Redesigning an antibody Fv against a Zn-dependent hydrolase from Bacillota

Target, with residues named without a prefix: MIVVVSINMKEFKIAAGPDIISRGFVYMRESGDLISEAQVLISKHLEKVLERKTNQWSEIKNEITETLAPFLYERTKRRPMILPIIMEI

Starting Fv, with heavy (H:) and light (L:) chains each numbered sequentially: VH: EVQLQQSGGELAKPGASVKMSCKSSGYTFTSNQMHWAKQAAGAGLEWIGYIDPKKGFTAYNAAFKGKATLAADKSSSTAYMAAAALTSEDSAVYYCARDERWYIQYWGQGTTLTVSS VL: DVLMTQAPLTLPVSLGDQASISCRSSQALSRSLGSDFLEWYLQKPGQSPALLIYKASNRLSGVPDRFSGSGSGTDFTLKISRVEAEDLGVYYCFQDYLVHETFGGGTKLEIK

Predicted starting complex, target first:
């Protein structure tokens, strides 16, 4: 599962995304609610990390993984590999 | 001076639908997500769902999936909650509340919905 | 879903007493950042809820220091060191850890 997010490092805000790309784990049509809920959850927790005005991409990537993994386990009882991709703008 | 002004009380019959509004002022509407909550008379608070007005992302309490629909209109800085197939159990005060990332500080005044036969 | 259980459901007190309200979650409310995603709200009669405590122990600016929050993981406590008349109402804990945020069932603080 790939999570792509664009961050404005001047303002420390989410500029675009999170966009979630999943193949074979979650079908987009049948899982629209799951994807939308994951996007909400990642957004709200990532905004908390960005309030600290961090320049450490590892901290941002870890927050995405640590947010999404327990949510996916609670909903699907599975632990897919999560690949966060951060784009600076 | 953040303010959330909710629409006026509603009286509805069973089986009808309702759409209530939450108009924001004093901030950039798309900068914050919005919670919705229900409180029936004499009962506790029940979380309905969450909307990101910038992206349209939503999340719902499972108990309200199929009952409630959240929407946002950027041009009017207004969040909406619609409820369908009303029963007397939907009679409650409904709140909108602005997410402050770590907490909720700004609440609407509540919209009272009464469903009676 | 994260179940939030408050105790007691009703807490009768005399003015000036200490009050203690418990909130228990069905799973831990913390992440690697070390913060617990647990909040306390007071709803006075006829009013919208008002925030008191966030991150389990942080008072919102303007909240009197007689309110204190403690606990971590699954067990959380709100204490009022000296109850005043303005403290009466219903207290709710709230988890913001996972989507499907949940309120506790409420604790009504009232005069004996």
């Amino acid at each position: 599962m790939i999570v792509v997010v664009s961050i404005n490092m001047k303002e420390f805000k989410i500029a675009a995304g999170p966009d979630i790309i999943s193949r074979g784990f979650v079908y987009m049509r049948e899982s629209g609610d799951l994807i939308s809920e994951a996007q909400v959850l990642i957004s709200k927790h990532l905004e908390k990390v960005l309030e600290r005005k961090t320049n450490q991409w590892s901290e941002i990537k870890n927050e995405i993984t640590e947010t999404l993994a327990p949510f996916l386990y609670e909903r699907t009882k599975r632990r897919p590999m999560i690949l966060p991709i951060i784009m600076e703008i | 001076e953040v303010q959330l002004q909710q629409s006026g009380g509603e009286l509805a019959k069973p089986g009808a639908s309702v759409k209530m509004s939450c108009k924001s002022s004093g901030y950039t509407f798309t900068s914050n997500q919005m919670h919705w909550a229900k409180q029936a008379a004499g009962a506790g608070l029940e979380w309905i769902g969450y909307i990101d007005p910038k992206k349209g992302f939503t999340a719902y309490n499972a108990a309200f999936k199929g009952k409630a629909t959240l929407a946002a209109d950027k041009s009017s800085s207004t969040a909406y909650m619609a409820a369908a197939a009303l029963t007397s159990e939907d009679s409650a005060v409904y709140y909108c509340a602005r997410d402050e990332r770590w907490y909720i500080q700004y609440w609407g005044q509540g919209t009272t919905l009464t469903v009676s036969s | 879903d994260v179940l939030m259980t408050q105790a007691p459901l009703t807490l009768p007190v005399s003015l000036g007493d200490q009050a203690s309200i418990s909130c228990r979650s069905s799973q831990a409310l913390s992440r690697s950042l070390g913060s617990d995603f647990l909040e306390w709200y007071l709803q006075k009669p006829g009013q919208s809820p008002a925030l008191l405590i966030y991150k389990a122990s942080n008072r919102l600016s303007g909240v009197p220091d007689r309110f204190s929050g403690s606990g971590s993981g699954t067990d959380f406590t709100l204490k009022i060191s000296r109850v005043e008349a303005e403290d009466l109402g219903v207290y709710y804990c709230f988890q913001d850890y996972l989507v499907h945020e949940t309120f506790g069932g409420g604790t009504k603080l009232e005069i004996k």

All structures and outcomes here were computed, and none was tested at the bench.

Round 1. The short version for H:Thr58Ala + L:Leu33Asn + L:Glu101Asn: likely no change in binding. H:Ala58, in CDR-H2, lost the backbone hydrogen bond to Ser36, and L:Asn33, in CDR-L1, gave up an already marginal contact. L:Asn101, in CDR-L3, lost the salt bridge to Lys44, but H:Asp99 picked that lysine up, perhaps compensating. The starting design remained the parent.

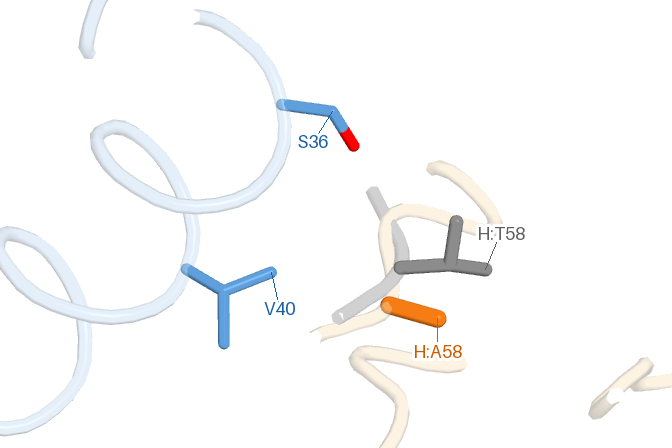
H:Thr58Ala near Ser36 and Val40, with the old side chain gray, the new one orange and target residues blue. Each close-up shows one of several predicted models, with close polar atoms joined by dashes; the text follows the consensus of the predictions, so the two can differ.

Round 2. When L:Arg31Leu + L:Val99Met went in, predicted binding became far looser. In the parent, L:Arg31 of CDR-L1 hydrogen-bonded to His45 and the Glu66 backbone, while L:Val99 of CDR-L3 rested against Leu41. Leucine cannot make those side-chain bonds, and methionine may have been too long, but the variant could not be placed reliably enough to tell.

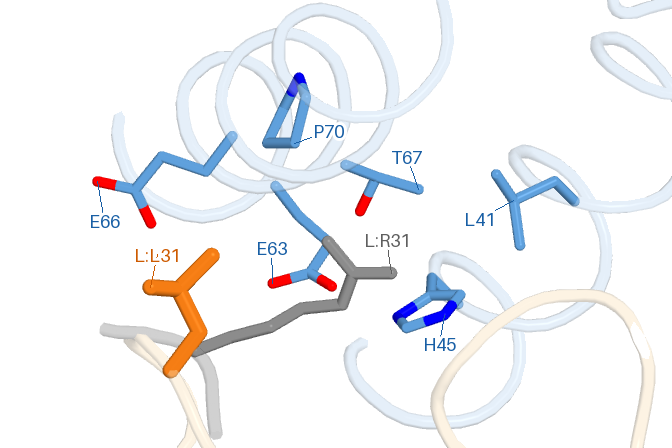
L:Arg31Leu, with His45, Glu63, Glu66 and Thr67 among the surrounding residues.

Round 3. H:Lys55Ile + L:Phe37His + L:His100Asp was probably indistinguishable from the parent in predicted binding. H:Ile55 stayed peripheral. L:His37 traded packing against His45 for a hydrogen bond to Lys48, while L:Asp100 lost the bonds to Glu37 and Arg75 and sat near the like-charged Glu74. The Fv shifted and H:Asp99 reached Lys44, possibly offsetting the losses. The parent stayed.

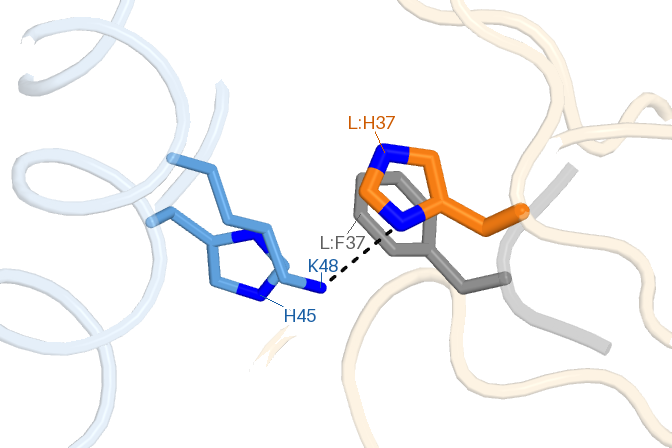
L:Phe37His beside His45 and Lys48.

Round 4. For H:Lys55His + H:Trp102Tyr + L:Val99Gln, the short version was much worse predicted binding, with no trustworthy placement. H:Lys55 had only grazed Gly17, whereas H:Trp102, in CDR-H3, had lain against Lys48 and hydrogen-bonded to Glu51. Glutamine put a longer, polar group where L:Val99 had met Leu41. Both replacements of this valine had accompanied large drops, although neither was tested alone.

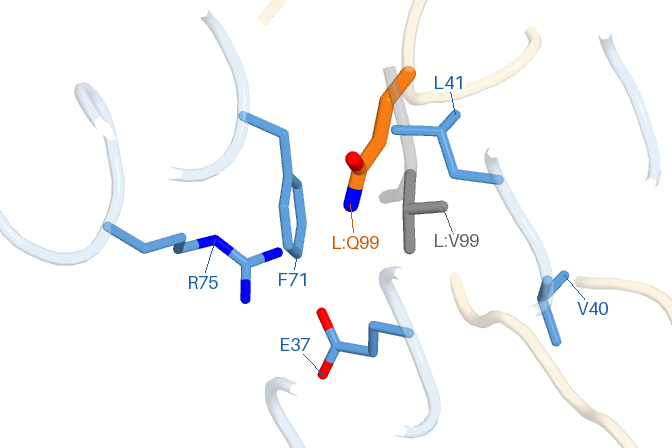
L:Val99Gln amid Glu37, Val40, Leu41, Phe71 and Arg75.

Round 5. Introducing H:Trp102Asp + L:Tyr97Glu left predicted binding steady, and the parent unchanged. H:Asp102 lost the bond to Glu51 and only brushed Lys48, while H:Lys65 gained a salt bridge to Asp33. L:Glu97 kept the hydrogen bond to His45, which ran through the binder's backbone and needed no particular side chain. The tryptophan was apparently dispensable here.

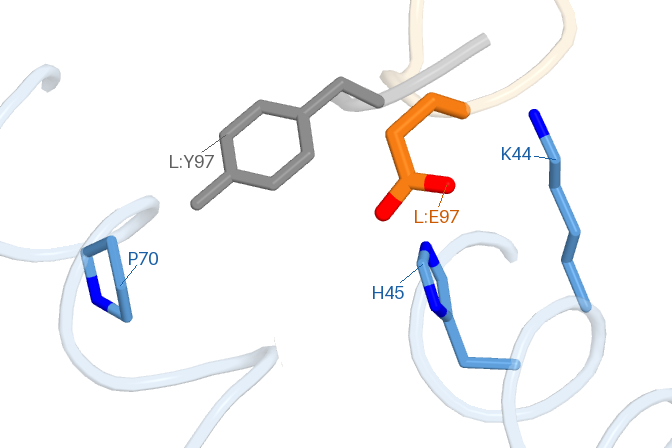
L:Tyr97Glu near Lys44, His45 and Pro70.

Round 6. H:Phe57Met + L:Ser32Ile + L:Phe37Tyr came out probably looser than the parent in the prediction. H:Phe57 had leaned on Gln39, L:Phe37 on His45 and Lys48, and L:Ser32 had hydrogen-bonded to Glu66 through both backbone and side chain. Isoleucine removed that hydroxyl and added a branch, but without a dependable model of the complex, no single change could be blamed.

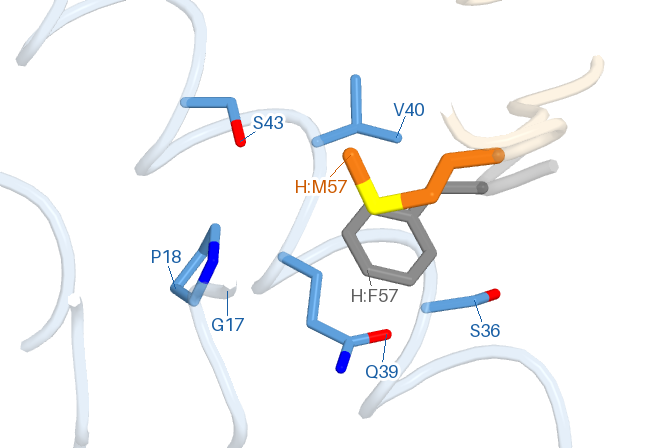
H:Phe57Met with Ser36, Gln39, Val40 and Ser43 nearby.

Round 7. The upshot of L:Ser32Arg + L:Leu33Phe + L:Asp96Glu was likely no change in binding, so the parent stood. L:Arg32 replaced the hydrogen bonds to Glu66 with a salt bridge and reached Asn62, while L:Phe33 only skimmed Glu63. L:Glu96, in CDR-L3, kept the salt bridge to Lys44 but lost the one to Lys48. Preserving complementary charge may have made these changes tolerable.

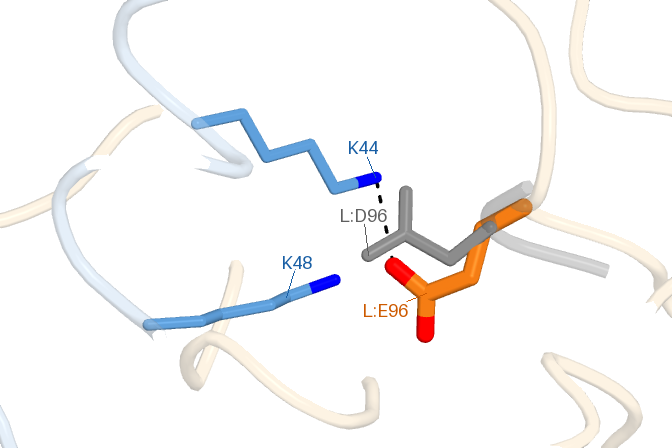
L:Asp96Glu facing Lys44 and Lys48.

Round 8. With H:Phe57Leu + L:Ser32Thr + L:Asp96Val, the prediction was looser binding and no reliable placement. Leucine replaced the ring against Gln39, threonine added a branch beside Glu66, and valine removed the carboxylate that had paired with Lys44 and Lys48. The lost charge was a plausible cause, though both β-branched replacements of L:Ser32 had now appeared in weaker variants.

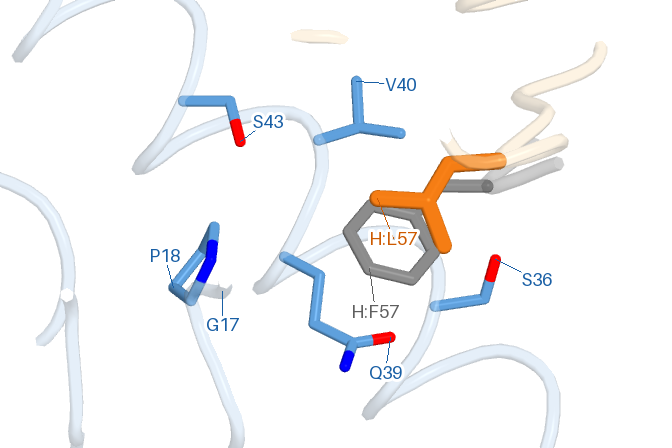
H:Phe57Leu in the neighborhood of Ser36, Gln39, Val40 and Ser43.

Round 9. H:Phe57Asn + H:Thr58His + L:Arg31Tyr was flagged as probably looser than the parent, and its placement was uncertain. Asparagine offered less nonpolar surface to Gln39, and histidine added bulk where the H:Thr58 backbone had bonded to Ser36. Like leucine earlier, tyrosine stripped the positive charge from L:31, beside the acidic Glu63 and Glu66, which may have contributed.

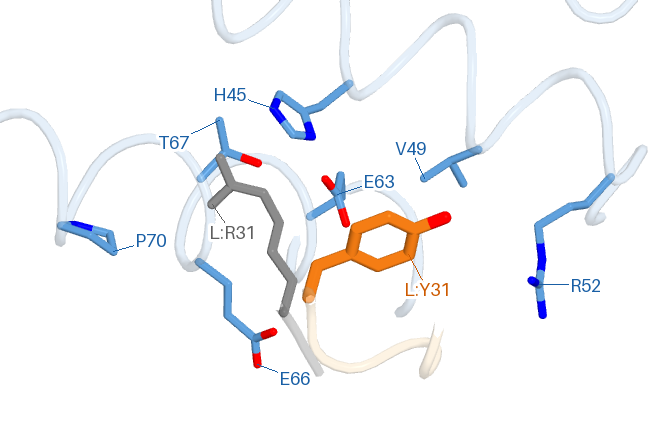
L:Arg31Tyr with neighbors including His45, Glu63, Glu66 and Thr67.

Round 10. In short, H:Ala59Ile + L:Phe37Tyr + L:Asp96Gly meant far worse predicted binding, again without a credible complex. H:Ala59 had sat against Glu37 and Val40, where isoleucine might not fit, and L:Tyr37 added a hydroxyl to the ring by His45 and Lys48. Glycine removed the acid at L:96, as valine had, strengthening the suspicion that the target's lysines needed it.

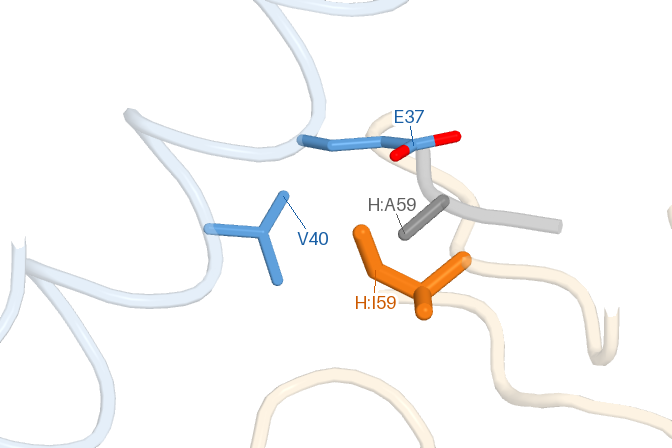
H:Ala59Ile next to Glu37 and Val40.

Round 11. Introducing H:Phe57Leu + H:Thr58Ala + L:Phe37Tyr gave tighter predicted binding, and this became the parent. H:Leu57 kept Gln39 and added nonpolar contact with Val40. H:Ala58 lost the Ser36 bond, but the H:Tyr60 backbone gained one to Glu37, and H:Asp99 paired with Lys44. L:Tyr37 retained its packing and hydrogen-bonded to Glu63, as phenylalanine could not. Each change had appeared in a neutral or weaker variant, so their effects apparently depended on their company.

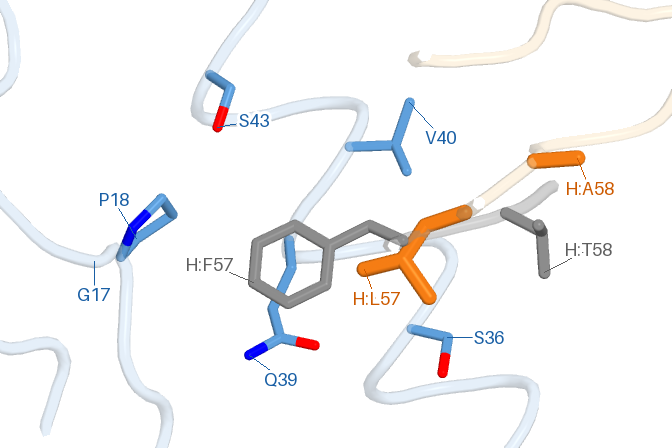
H:Phe57Leu and H:Thr58Ala beside Ser36, Gln39, Val40 and Ser43.

Round 12. H:Gln33Tyr + H:Trp102Phe + L:Leu33Val was predicted to be tighter than the new parent, and replaced it. In CDR-H1, H:Gln33 had rested on Lys44; tyrosine spread across Val40, Lys44 and Glu47 and hydrogen-bonded to Glu47. H:Phe102 lost the bond to Glu51 but lay against it and Lys48, while H:Arg101 switched its salt bridge from Glu47 to Glu51. L:Val33 kept Arg52 and Glu59 but released Val49. The tyrosine's broader coverage was an appealing explanation, though it was not isolated.

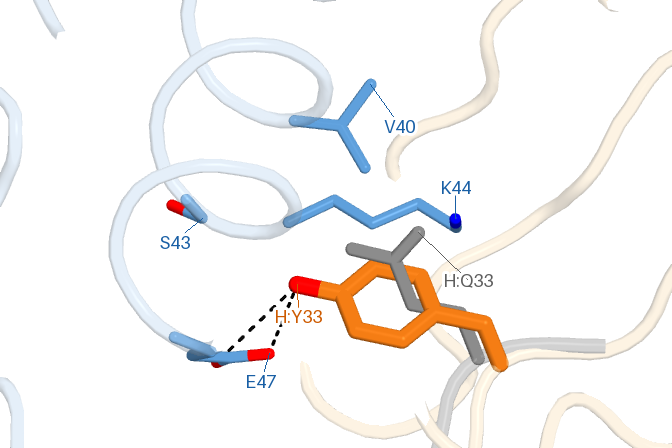
H:Gln33Tyr alongside Val40, Ser43, Lys44 and Glu47.

Round 13. The short version for H:His35Tyr + H:Asp52Gly: likely much worse binding, so the parent stayed. H:His35 had only grazed Lys44, and tyrosine hydrogen-bonded to it, but the H:Asp99 salt bridge to that lysine disappeared, along with H:Arg101 packing against Glu47 and Lys48. The larger ring may have displaced better partners. H:52 remained marginal to Val40, although glycine could have loosened CDR-H2.

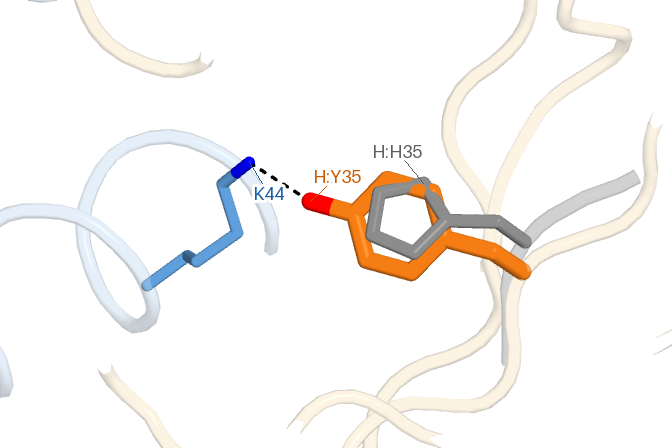
H:His35Tyr beside Lys44.

Round 14. When L:Val33Trp + L:Tyr97Ile went in, predicted binding tightened, and both were carried forward. Valine had touched Arg52 and Glu59; tryptophan also covered Lys48, Val49 and Glu63, hydrogen-bonding to Glu63 and, through its backbone, to Arg52. L:Ile97 restored the backbone bond to His45, which had faded in the parent, although L:Arg31 lost its own bond there. The indole's breadth and its NH probably suited this patch, where phenylalanine had made little contact in an earlier background.

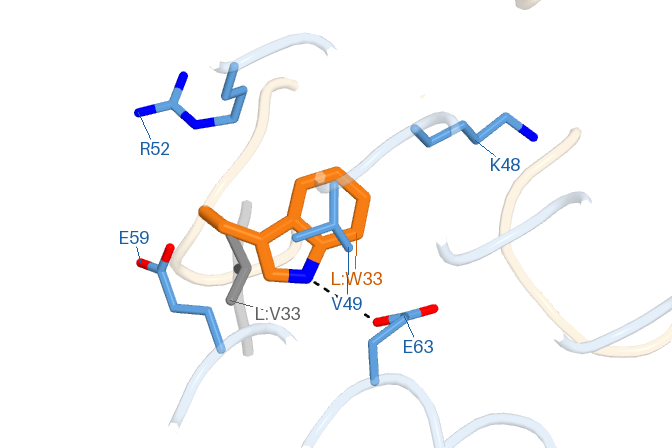
L:Val33Trp among Lys48, Val49, Arg52, Glu59 and Glu63.

Round 15. H:Phe102His + L:Arg31Gly + L:His100Thr was flagged as probably far looser than the parent and was not kept. H:His102 retained its packing, added Glu47 and hydrogen-bonded to Glu51. However, L:Gly31 lost the salt bridges to Glu63 and Glu66, and L:Thr100 lost its hold on Glu74. The light-chain losses seemed the likelier cause, particularly as every replacement of L:Arg31 had accompanied a drop.

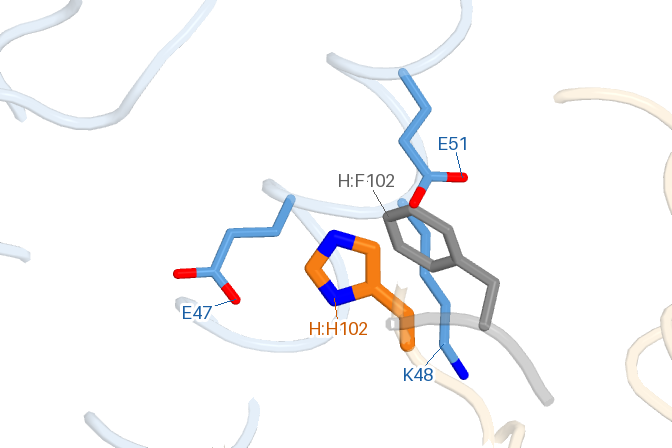
H:Phe102His next to Glu47, Lys48 and Glu51.

The best design came from round 14, with a confidently modelled interface and far better predicted binding than the start. It carried H:Gln33Tyr + H:Phe57Leu + H:Thr58Ala + H:Trp102Phe + L:Leu33Trp + L:Phe37Tyr + L:Tyr97Ile.

Its sequence: VH: EVQLQQSGGELAKPGASVKMSCKSSGYTFTSNYMHWAKQAAGAGLEWIGYIDPKKGLAAYNAAFKGKATLAADKSSSTAYMAAAALTSEDSAVYYCARDERFYIQYWGQGTTLTVSS VL: DVLMTQAPLTLPVSLGDQASISCRSSQALSRSWGSDYLEWYLQKPGQSPALLIYKASNRLSGVPDRFSGSGSGTDFTLKISRVEAEDLGVYYCFQDILVHETFGGGTKLEIK

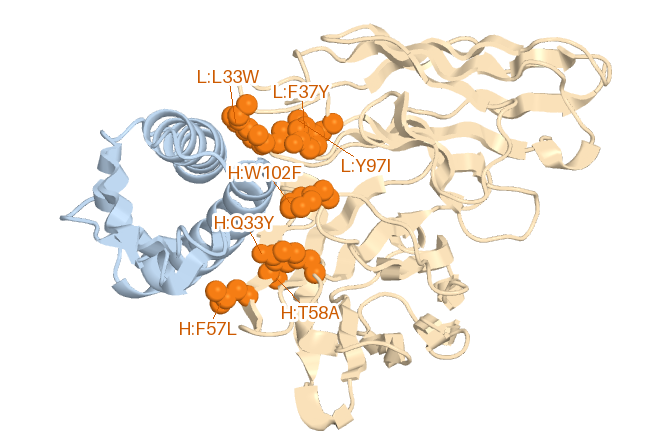
The whole final complex, with the target pale blue, the binder pale orange and side chains that differ from the start as orange spheres.

On this largely helical, charged face, the predictions favored complementary charges with broad packing around them. Acids met the central lysines, H:Asp99 and L:Glu101 at Lys44 and L:Asp96 at Lys48, while L:Arg31 paired with Glu63 and Glu66, and H:Lys65 with Glu37. Aromatic rings covered the long target side chains: H:Tyr33 over Lys44 and Glu47, H:Tyr50 over Val40 and Lys44, and L:Trp33 across Lys48, Val49, Arg52, Glu59 and Glu63. H:Leu57 against Val40, H:Ala59 against Leu41 and L:Val99 against Thr67 and Phe71 supplied compact nonpolar contacts, and L:His100 bonded to Glu74.

L:97, which bound through its backbone, was permissive. H:Phe102 packed against Lys48 and Glu51, but a ring there was not essential, and the Glu63 bond of L:Tyr37 did not persist in the final model.

The predictions argued against removing the charge at L:31 or L:96, lengthening L:Val99, putting β-branched residues at L:32, or enlarging H:Ala59 or H:His35. Each warning rested on combined changes rather than a single substitution. Above all, a new hydrogen bond did not look worth having when it came with the loss of established salt bridges.